The binder covers a patch of helices, strand and loops on a putative bacterial endonuclease, a surface where lysines and arginines surround a few aromatic side chains and some exposed backbone.

Target sequence: MERSYYVYLLANANNRVLYTGVTNNLKRRLFEHKRGLVEGFTKKYRVHKLVYFEETNDVNTAIAREKEIKGWIRAKKNALVEKENSGWSDLSKGWEVDSSLPEK

Starting minibinder, 64 residues: QLEERLEQLSEEDFDRFVDRVLEAFAAETGEPDPDALNLDRADRPQFDRVEDRVLRELLAELDQ

Predicted complex (target, then binder):
């Protein structure tokens, strides 16, 4: 049984605040962020717009990638986002709120 | 209490809070551009102290 892991970036409304995370269920995790169910920094700073994500089947790769991205200077994180999301749009727009199997 | 006041800020005042935190933290860490900050690796105790100071100052201005 293969499992998916996701490394993702969230932004606040004006993109000044950026957060890097890792999860095994991106749709559920994003739902939690948007409803303020994740205590801490992202809730406090209203950081819940999904601006980037990538998928892997290897948990160690996902963890290492998250740590790598967290260490980047801001300009490099911006470049990662802008490669495929130059408008900094919410990539989760239209996603169903559902606890069933994830959709990418 | 302070968390409740933060949650009750208008959208405009909340944006001012965030802007001031970024500016103050950049100044404290020697970063000339607040938008270049890497908040994923921010020293959390230092960031929390800046956040608390900025919030208290903003609330004092609003309570005048």
């Amino acid at each position: 049984m293969e499992r998916s892991y996701y490394v993702y970036l969230l932004a606040n409304a004006n993109n000044r605040v950026l957060y890097t995370g890792v999860t095994n269920n991106l749709k559920r995790r994003l739902f939690e962020h948007k409803r303020g169910l994740v205590e801490g920094f992202t809730k406090k700073y209203r950081v819940h717009k999904l601006v980037y994500f990538e998928e892997t089947n290897d948990v160690n790769t996902a963890i290492a990638r998250e740590k790598e991205i967290k260490g980047w200077i801001r300009a490099k994180k911006n470049a990662l986002v802008e490669k495929e999301n130059s408008g900094w749009s919410d990539l989760s727009k239209g996603w169903e709120v559902d606890s069933s199997l994830p959709e990418k | 209490q302070l968390e409740e006041r933060l949650e009750q800020l208008s959208e405009e005042d909340f944006d001012r809070f965030v802007d001031r935190v970024l500016e103050a933290f950049a100044a404290e860490t020697g970063e000339p551009d607040p938008d270049a900050l890497n908040l994923d690796r921010a020293d959390r105790p230092q960031f929390d102290r800046v956040e608390d100071r900025v919030l208290r100052e903003l609330l004092a201005e609003l309570d005048q």

All structures and shifts in binding here come from computation, not experiment. The binder's three helices meet target Arg16, Lys44, Tyr45 and Arg46, while the loop between its second and third helices reaches target Thr20, Lys70 and Lys77. Each round mutates the baseline, the best binder so far, and mutations carry forward only when they improve on it.

Round 1 puts tyrosine in place of both Glu7 and Leu22, and aspartate in place of Arg41. Glu7 grazes target Arg46, Leu22 rests on target Arg16, and Arg41 contacts target Lys67, Lys70 and Gly71. The predicted outcome for target engagement is a large loss. No reliable pose emerges, so the cause is unclear.

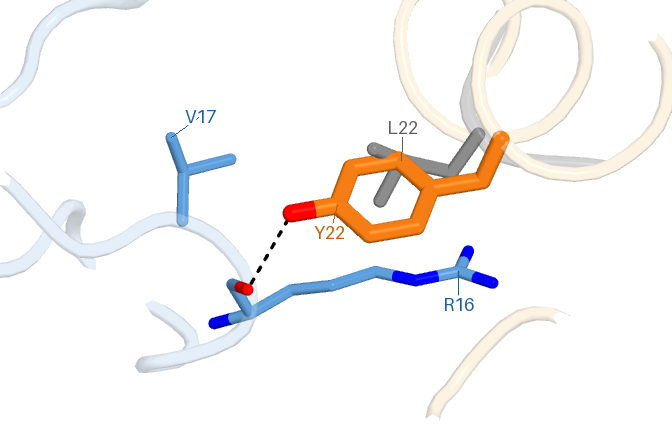
Tyrosine in place of Leu22 near target Arg16 and Val17, with the old side chain gray, the new one orange and target residues blue. These views use one predicted model apiece and draw its polar contacts as dashes; a bond that most other predictions lack is treated as absent in the text.

Round 2 tries methionine in place of Leu9, aspartate in place of Leu39 and glutamine in place of Glu51. Leu9 brushes target Arg46, Leu39 lies against target Val17, and Glu51 forms a salt bridge to target Lys44 and a hydrogen bond to target Tyr45. Carrying these, the binder is impaired in modelled binding. It docks differently, with Gln51 bonding to target Glu66 and Lys67 and Asp39 unengaged, suggesting that the old contacts help set its orientation.

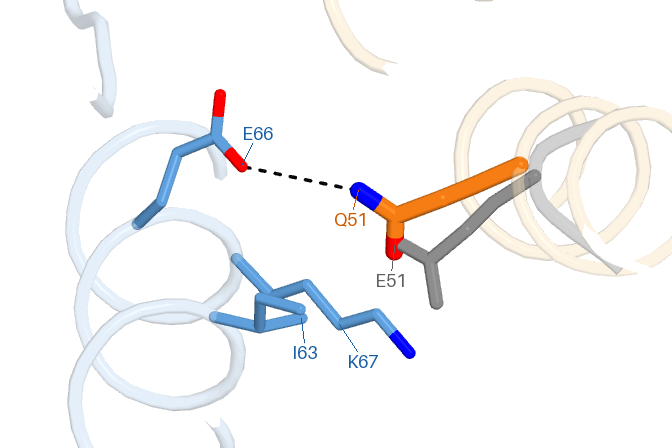
Glutamine in place of Glu51 near target Ile63, Glu66 and Lys67, with the old binder overlaid on the new pose.

Round 3 puts glutamine in place of Phe14, a second-helix residue lying against target Tyr45 and Arg46. Next to the baseline, this variant is predicted to bind far worse. It has no dependable placement, so with its present neighbours the ring's packing seems hard to spare.

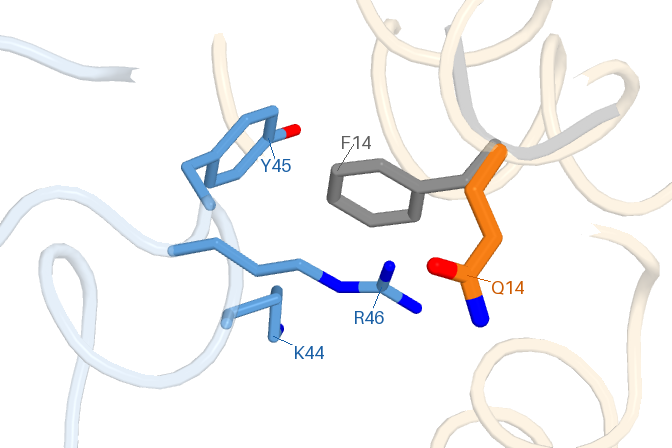
Glutamine in place of Phe14, overlaid on the earlier pose, near target Tyr45 and Arg46.

Round 4 tests valine in place of Phe17, which meets target Tyr45 one helical turn along. Given valine, the binder will likely bind far worse. No convincing complex forms, and a short, branched side chain probably cannot replace the contact between two aromatic rings.

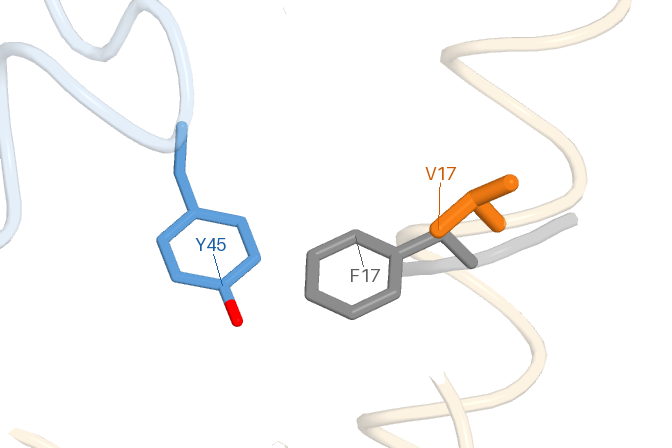
Valine in place of Phe17 beside target Tyr45.

Round 5 introduces asparagine in place of Leu6, aspartate in place of Asn38 and glutamine in place of Arg41. Leu6 touches target Lys44, Asn38 hydrogen-bonds to target Lys77 and the backbone of Lys70 and Trp72, and Arg41 lies along target Lys70 and Gly71. The computed outcome is a large loss of engagement. The pose is uncertain. Aspartate lacks asparagine's hydrogen-bond donor, which may matter, but no mutation is isolated.

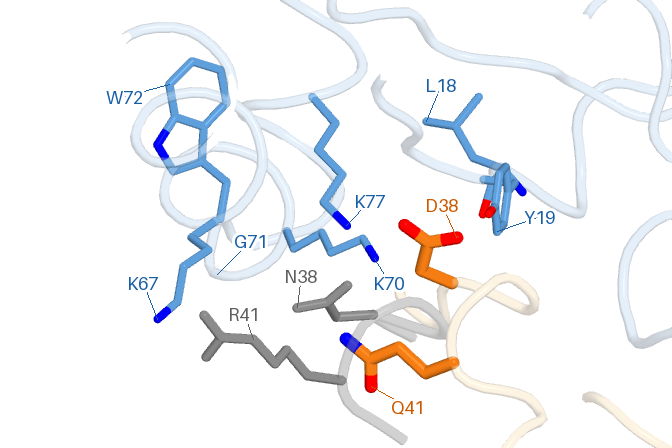
Aspartate in place of Asn38 and glutamine in place of Arg41, overlaid on the earlier pose, near target Lys70, Trp72 and Lys77.

Round 6 puts glutamine in place of Ala36 and Leu37, both skimming target Arg74, and phenylalanine in place of Asp40, which hydrogen-bonds to target Thr20 and pairs with target Lys77. With these loop mutations, predicted binding is greatly impaired. No clear pose results, plausibly because phenylalanine cannot make those polar bonds.

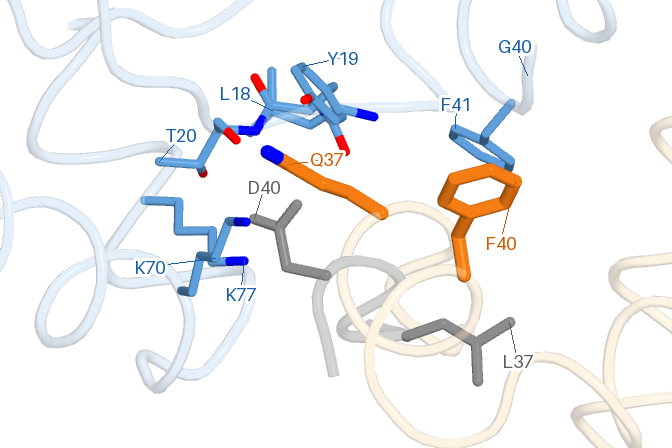
Phenylalanine in place of Asp40 and glutamine in place of Leu37, overlaid on the earlier pose, near target Thr20, Phe41 and Lys77.

Round 7 tries glutamate in place of Asp40, the partner of target Thr20 and Lys77. Next to the baseline, the variant is expected to bind better. Glu40 keeps those bonds, adds a salt bridge to target Lys70 and rests against target Tyr19. The extra methylene probably lets one carboxylate reach both lysines. This becomes the baseline.

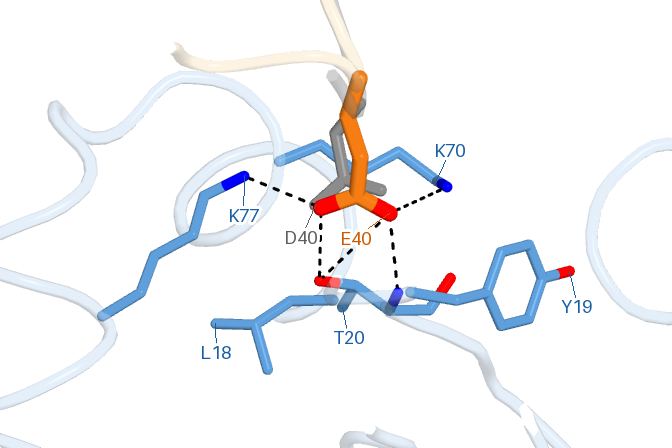
Glutamate in place of Asp40 among target Tyr19, Thr20, Lys70 and Lys77.

Round 8 combines leucine in place of Val18, valine in place of Glu40 and serine in place of Arg41. Val18 touches target Tyr45, Glu40 bridges the two target lysines, and Arg41 meets target Gly71. So mutated, the binder is predicted to bind far worse. Its placement is unresolved, and losing the carboxylate is one likely contributor.

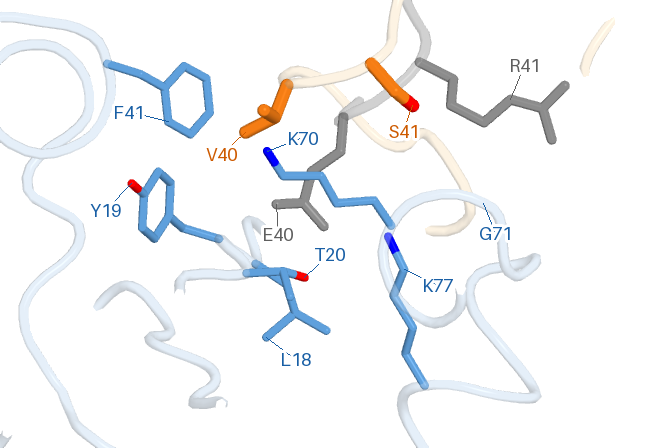
Valine in place of Glu40 and serine in place of Arg41 near target Thr20, Lys70, Gly71 and Lys77.

Round 9 puts glutamine in place of Phe14, threonine in place of Val18 and asparagine in place of Asp19, all on the second helix. Phe14 contacts target Tyr45 and Arg46, Val18 shares that tyrosine, and Asp19 pairs with target Arg16. The modelled outcome for engagement is an improvement, and all three carry forward. Gln14 lies against target Arg46, Thr18 stays on target Tyr45, and Asn19 hydrogen-bonds to target Arg16. Binder Glu7 and Asp15 gain salt bridges to target Lys43 and Arg46 respectively, while some contacts lapse, including binder Leu39 with target Val17. Since Gln14 alone fared badly, its effect evidently depends on one or both companions.

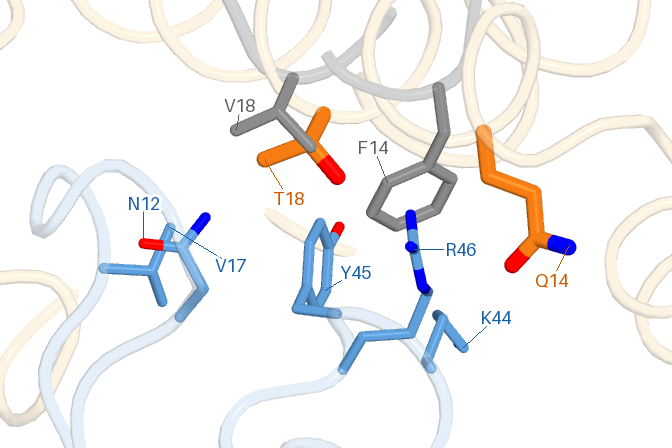
Threonine in place of Val18 and glutamine in place of Phe14 near target Tyr45 and Arg46.

Round 10 tests isoleucine in place of Phe17, now touching target Lys44 as well as Tyr45. Carrying it, the binder is severely impaired in predicted binding. As with valine, no trustworthy pose appears, suggesting that hydrophobicity without the ring's reach and flat face is insufficient.

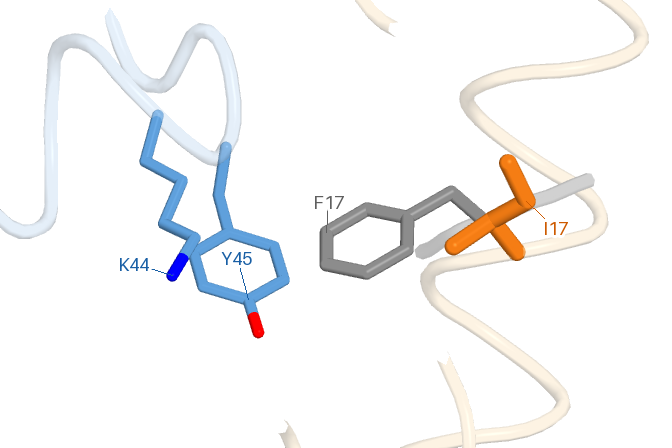
Isoleucine in place of Phe17 beside target Lys44 and Tyr45.

Round 11 brings histidine in place of Leu6, isoleucine in place of Thr29 and arginine in place of Glu57, one per helix. Only Leu6 steadily touches the target, at Lys44. Against the baseline, the variant is computed to bind better, and it becomes the new baseline. His6 still meets that lysine, Ile29 and Arg57 make no lasting target contact, and binder Glu7 loses its salt bridge. The contacts do not explain the gain.

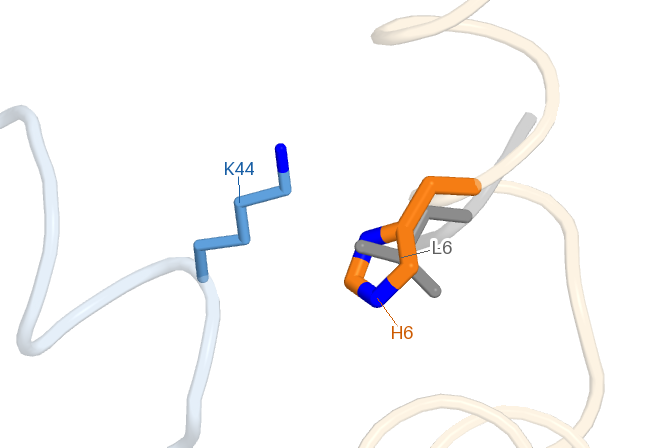
Histidine in place of Leu6 beside target Lys44.

Round 12 puts isoleucine in place of Asp35, a loop residue salt-bridged to target Arg16. Given this mutation, the binder is expected to bind far worse. Ile35 only grazes target Arg16 and Arg74, so the missing charge pair is the probable cause.

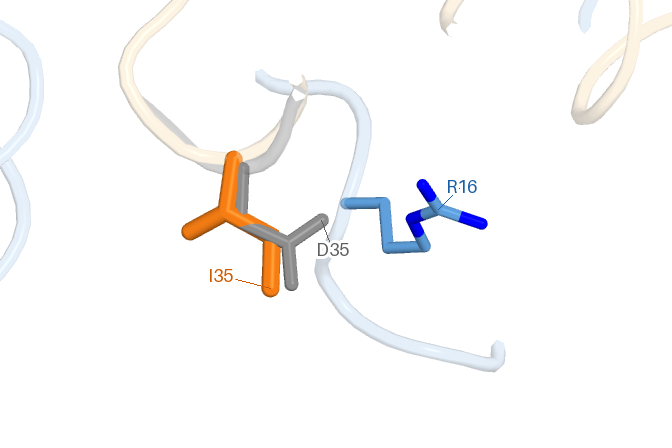
Isoleucine in place of Asp35 beside target Arg16.

Round 13 tries tyrosine in place of Asp35, glutamine in place of Ala36 and isoleucine in place of Leu39. The originals respectively pair with target Arg16, brush target Arg74 and lean on target Phe41. The predicted result for engagement is a large loss. Tyr35 lies against target Asn15 and Arg16, Gln36 makes only glancing contacts, and Ile39 stays on target Phe41. Binder Asn38 and Glu40 both lose bonds to target Lys70, suggesting a disturbance beyond the missing acid.

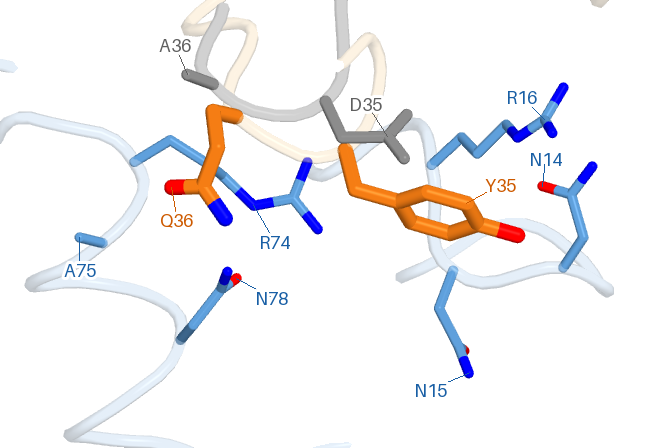
Tyrosine in place of Asp35 and glutamine in place of Ala36 near target Asn15, Arg16 and Arg74.

Round 14 puts lysine in place of Asp15, proline in place of Asp35 and tyrosine in place of Leu37. The aspartates pair with target Arg46 and Arg16 respectively, and Leu37 skims target Arg74. With these, modelled binding is greatly impaired. Pro35 and Tyr37 both settle against target Arg16, but Lys15 hardly reaches target Arg46, and binder Phe17 leaves target Lys44 and Tyr45. The new contacts apparently cannot repay two salt bridges and the aromatic packing.

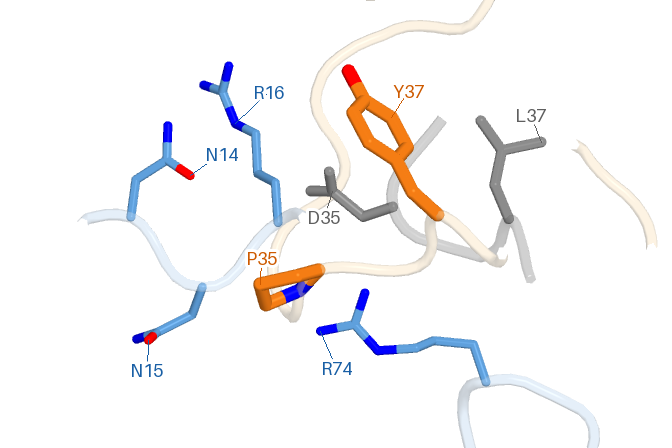
Proline in place of Asp35 and tyrosine in place of Leu37 near target Asn15, Arg16 and Arg74.

Round 15 uses glutamate in place of Asp15, tyrosine in place of Leu37 and glutamine in place of Arg41. Asp15 pairs with target Arg46, Leu37 grazes target Arg74, and Arg41 lies along target Lys70 and bonds to the target backbone at Gly71. Next to the baseline, predicted binding is worse. Glu15 bonds to target Asn14 instead, Tyr37 remains peripheral, and Gln41 keeps only the packing against target Gly71. Either the lost salt bridge or the reduced loop contact could be responsible.

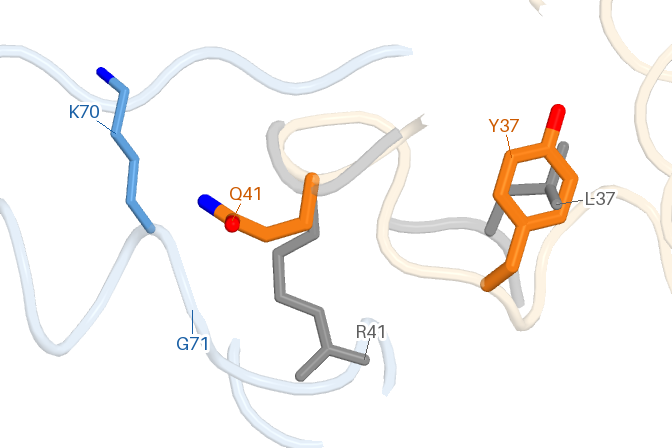
Glutamine in place of Arg41 and tyrosine in place of Leu37, with target Lys70 and Gly71.

Round 16 introduces glutamine in place of Ala36, leucine in place of Glu40 and tryptophan in place of Phe47. Ala36 brushes target Arg74, Glu40 bonds to target Thr20, Lys70 and Lys77, and Phe47 meets target Tyr45 from the third helix. Given these, the binder is expected to bind far worse. No credible pose is found. Leucine cannot replace the carboxylate's bonds, though tryptophan's bulk may also contribute.

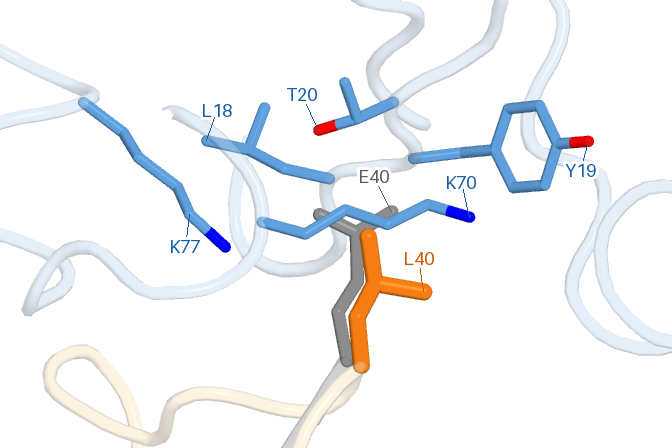
Leucine in place of Glu40 among target Thr20, Lys70 and Lys77.

Round 17 puts phenylalanine in place of His6, aspartate in place of Glu40 and serine in place of Glu51. His6 touches target Lys44, Glu40 bridges target Lys70 and Lys77, and Glu51 bonds to target Lys44 and Tyr45. The computed outcome is essentially no change in engagement, so the baseline stays. Phe6 keeps the lysine contact, Asp40 pairs only with target Lys77, and Ser51 retains just the hydrogen bond to target Tyr45. New contacts from binder Leu39, Arg41 and Phe47 may offset the two lost salt bridges.

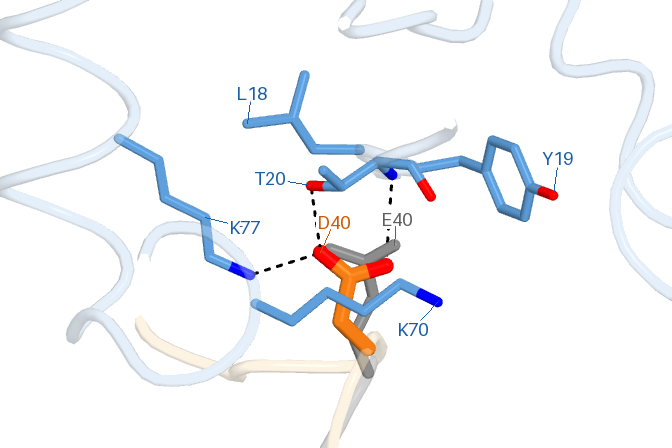
Aspartate in place of Glu40 among target Thr20, Lys70 and Lys77.

Round 18 tests aspartate in place of both Glu11 and Asn19, with isoleucine in place of Phe17. Glu11 rests on target Arg46, Asn19 bonds to target Arg16, and Phe17 covers target Lys44 and Tyr45. Carrying these, the binder is heavily impaired in predicted binding. Each aspartate forms a salt bridge with its arginine, but Ile17 has no stable target contact. Added charge pairs seemingly cannot make up for the ring.

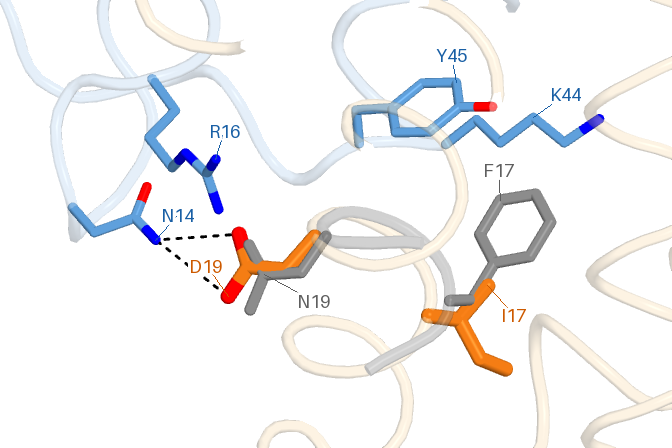
Aspartate in place of Asn19 and isoleucine in place of Phe17 near target Arg16, Lys44 and Tyr45.

Round 19 tries leucine in place of Thr18, isoleucine in place of Leu37 and aspartate in place of Glu40. Thr18 touches target Tyr45, Leu37 skims target Arg74, and Glu40 bridges target Lys70 and Lys77. Relative to the baseline, the variant is modelled to bind far worse. Leu18 contacts target Val17 and Tyr45, Ile37 stays marginal, and Asp40 lacks the salt bridge to target Lys70. Binder Phe47 shifts from target Tyr45 to Phe41. The shorter acid may contribute, as may crowding by Leu18.

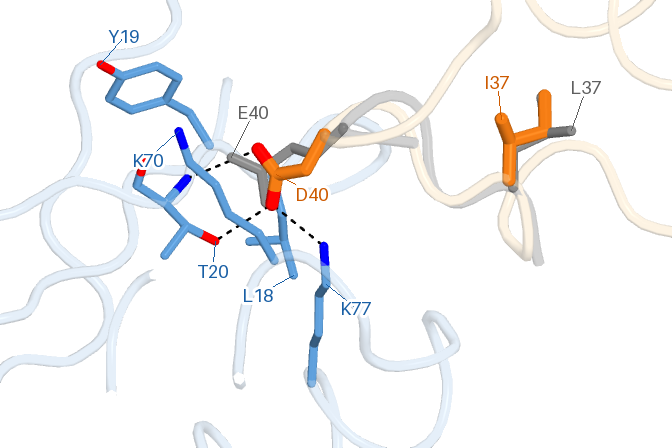
Aspartate in place of Glu40 and isoleucine in place of Leu37, with target Thr20, Lys70 and Lys77.

The best design is the round 11 baseline, predicted to bind far better than the start. Its mutations give it His6, Gln14, Thr18, Asn19, Ile29, Glu40 and Arg57.

Final sequence: QLEERHEQLSEEDQDRFTNRVLEAFAAEIGEPDPDALNLERADRPQFDRVEDRVLRRLLAELDQ

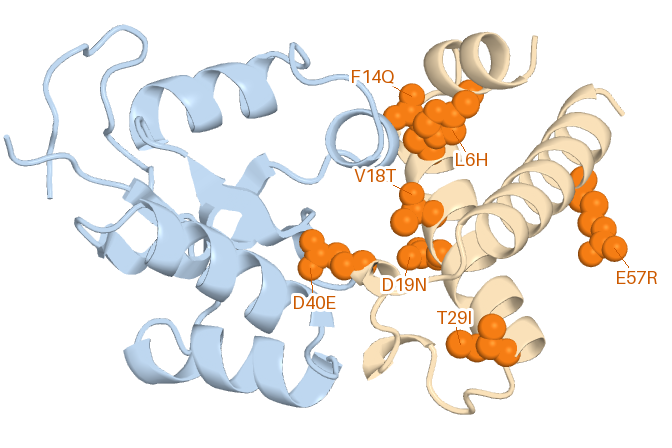
The whole final complex, with the target pale blue, the binder pale orange and side chains that differ from the start as orange spheres.

The predictions favor a binder that meets this basic surface with well-placed acids and an aromatic ring. The clearest cases are glutamate at binder position 40, reaching target Thr20, Lys70 and Lys77; aspartate at 35, paired with target Arg16; and phenylalanine at 17, against target Lys44 and Tyr45. Binder Asp15, Asn38, Arg41 and Phe47 also look worth keeping, though they are only ever mutated alongside other positions. Polar side chains at 14, 18 and 19 are favored as a set. The predictions argue against hydrophobic replacements at 35 or 40, branched aliphatic residues at 17, and glutamine at 14 on its own.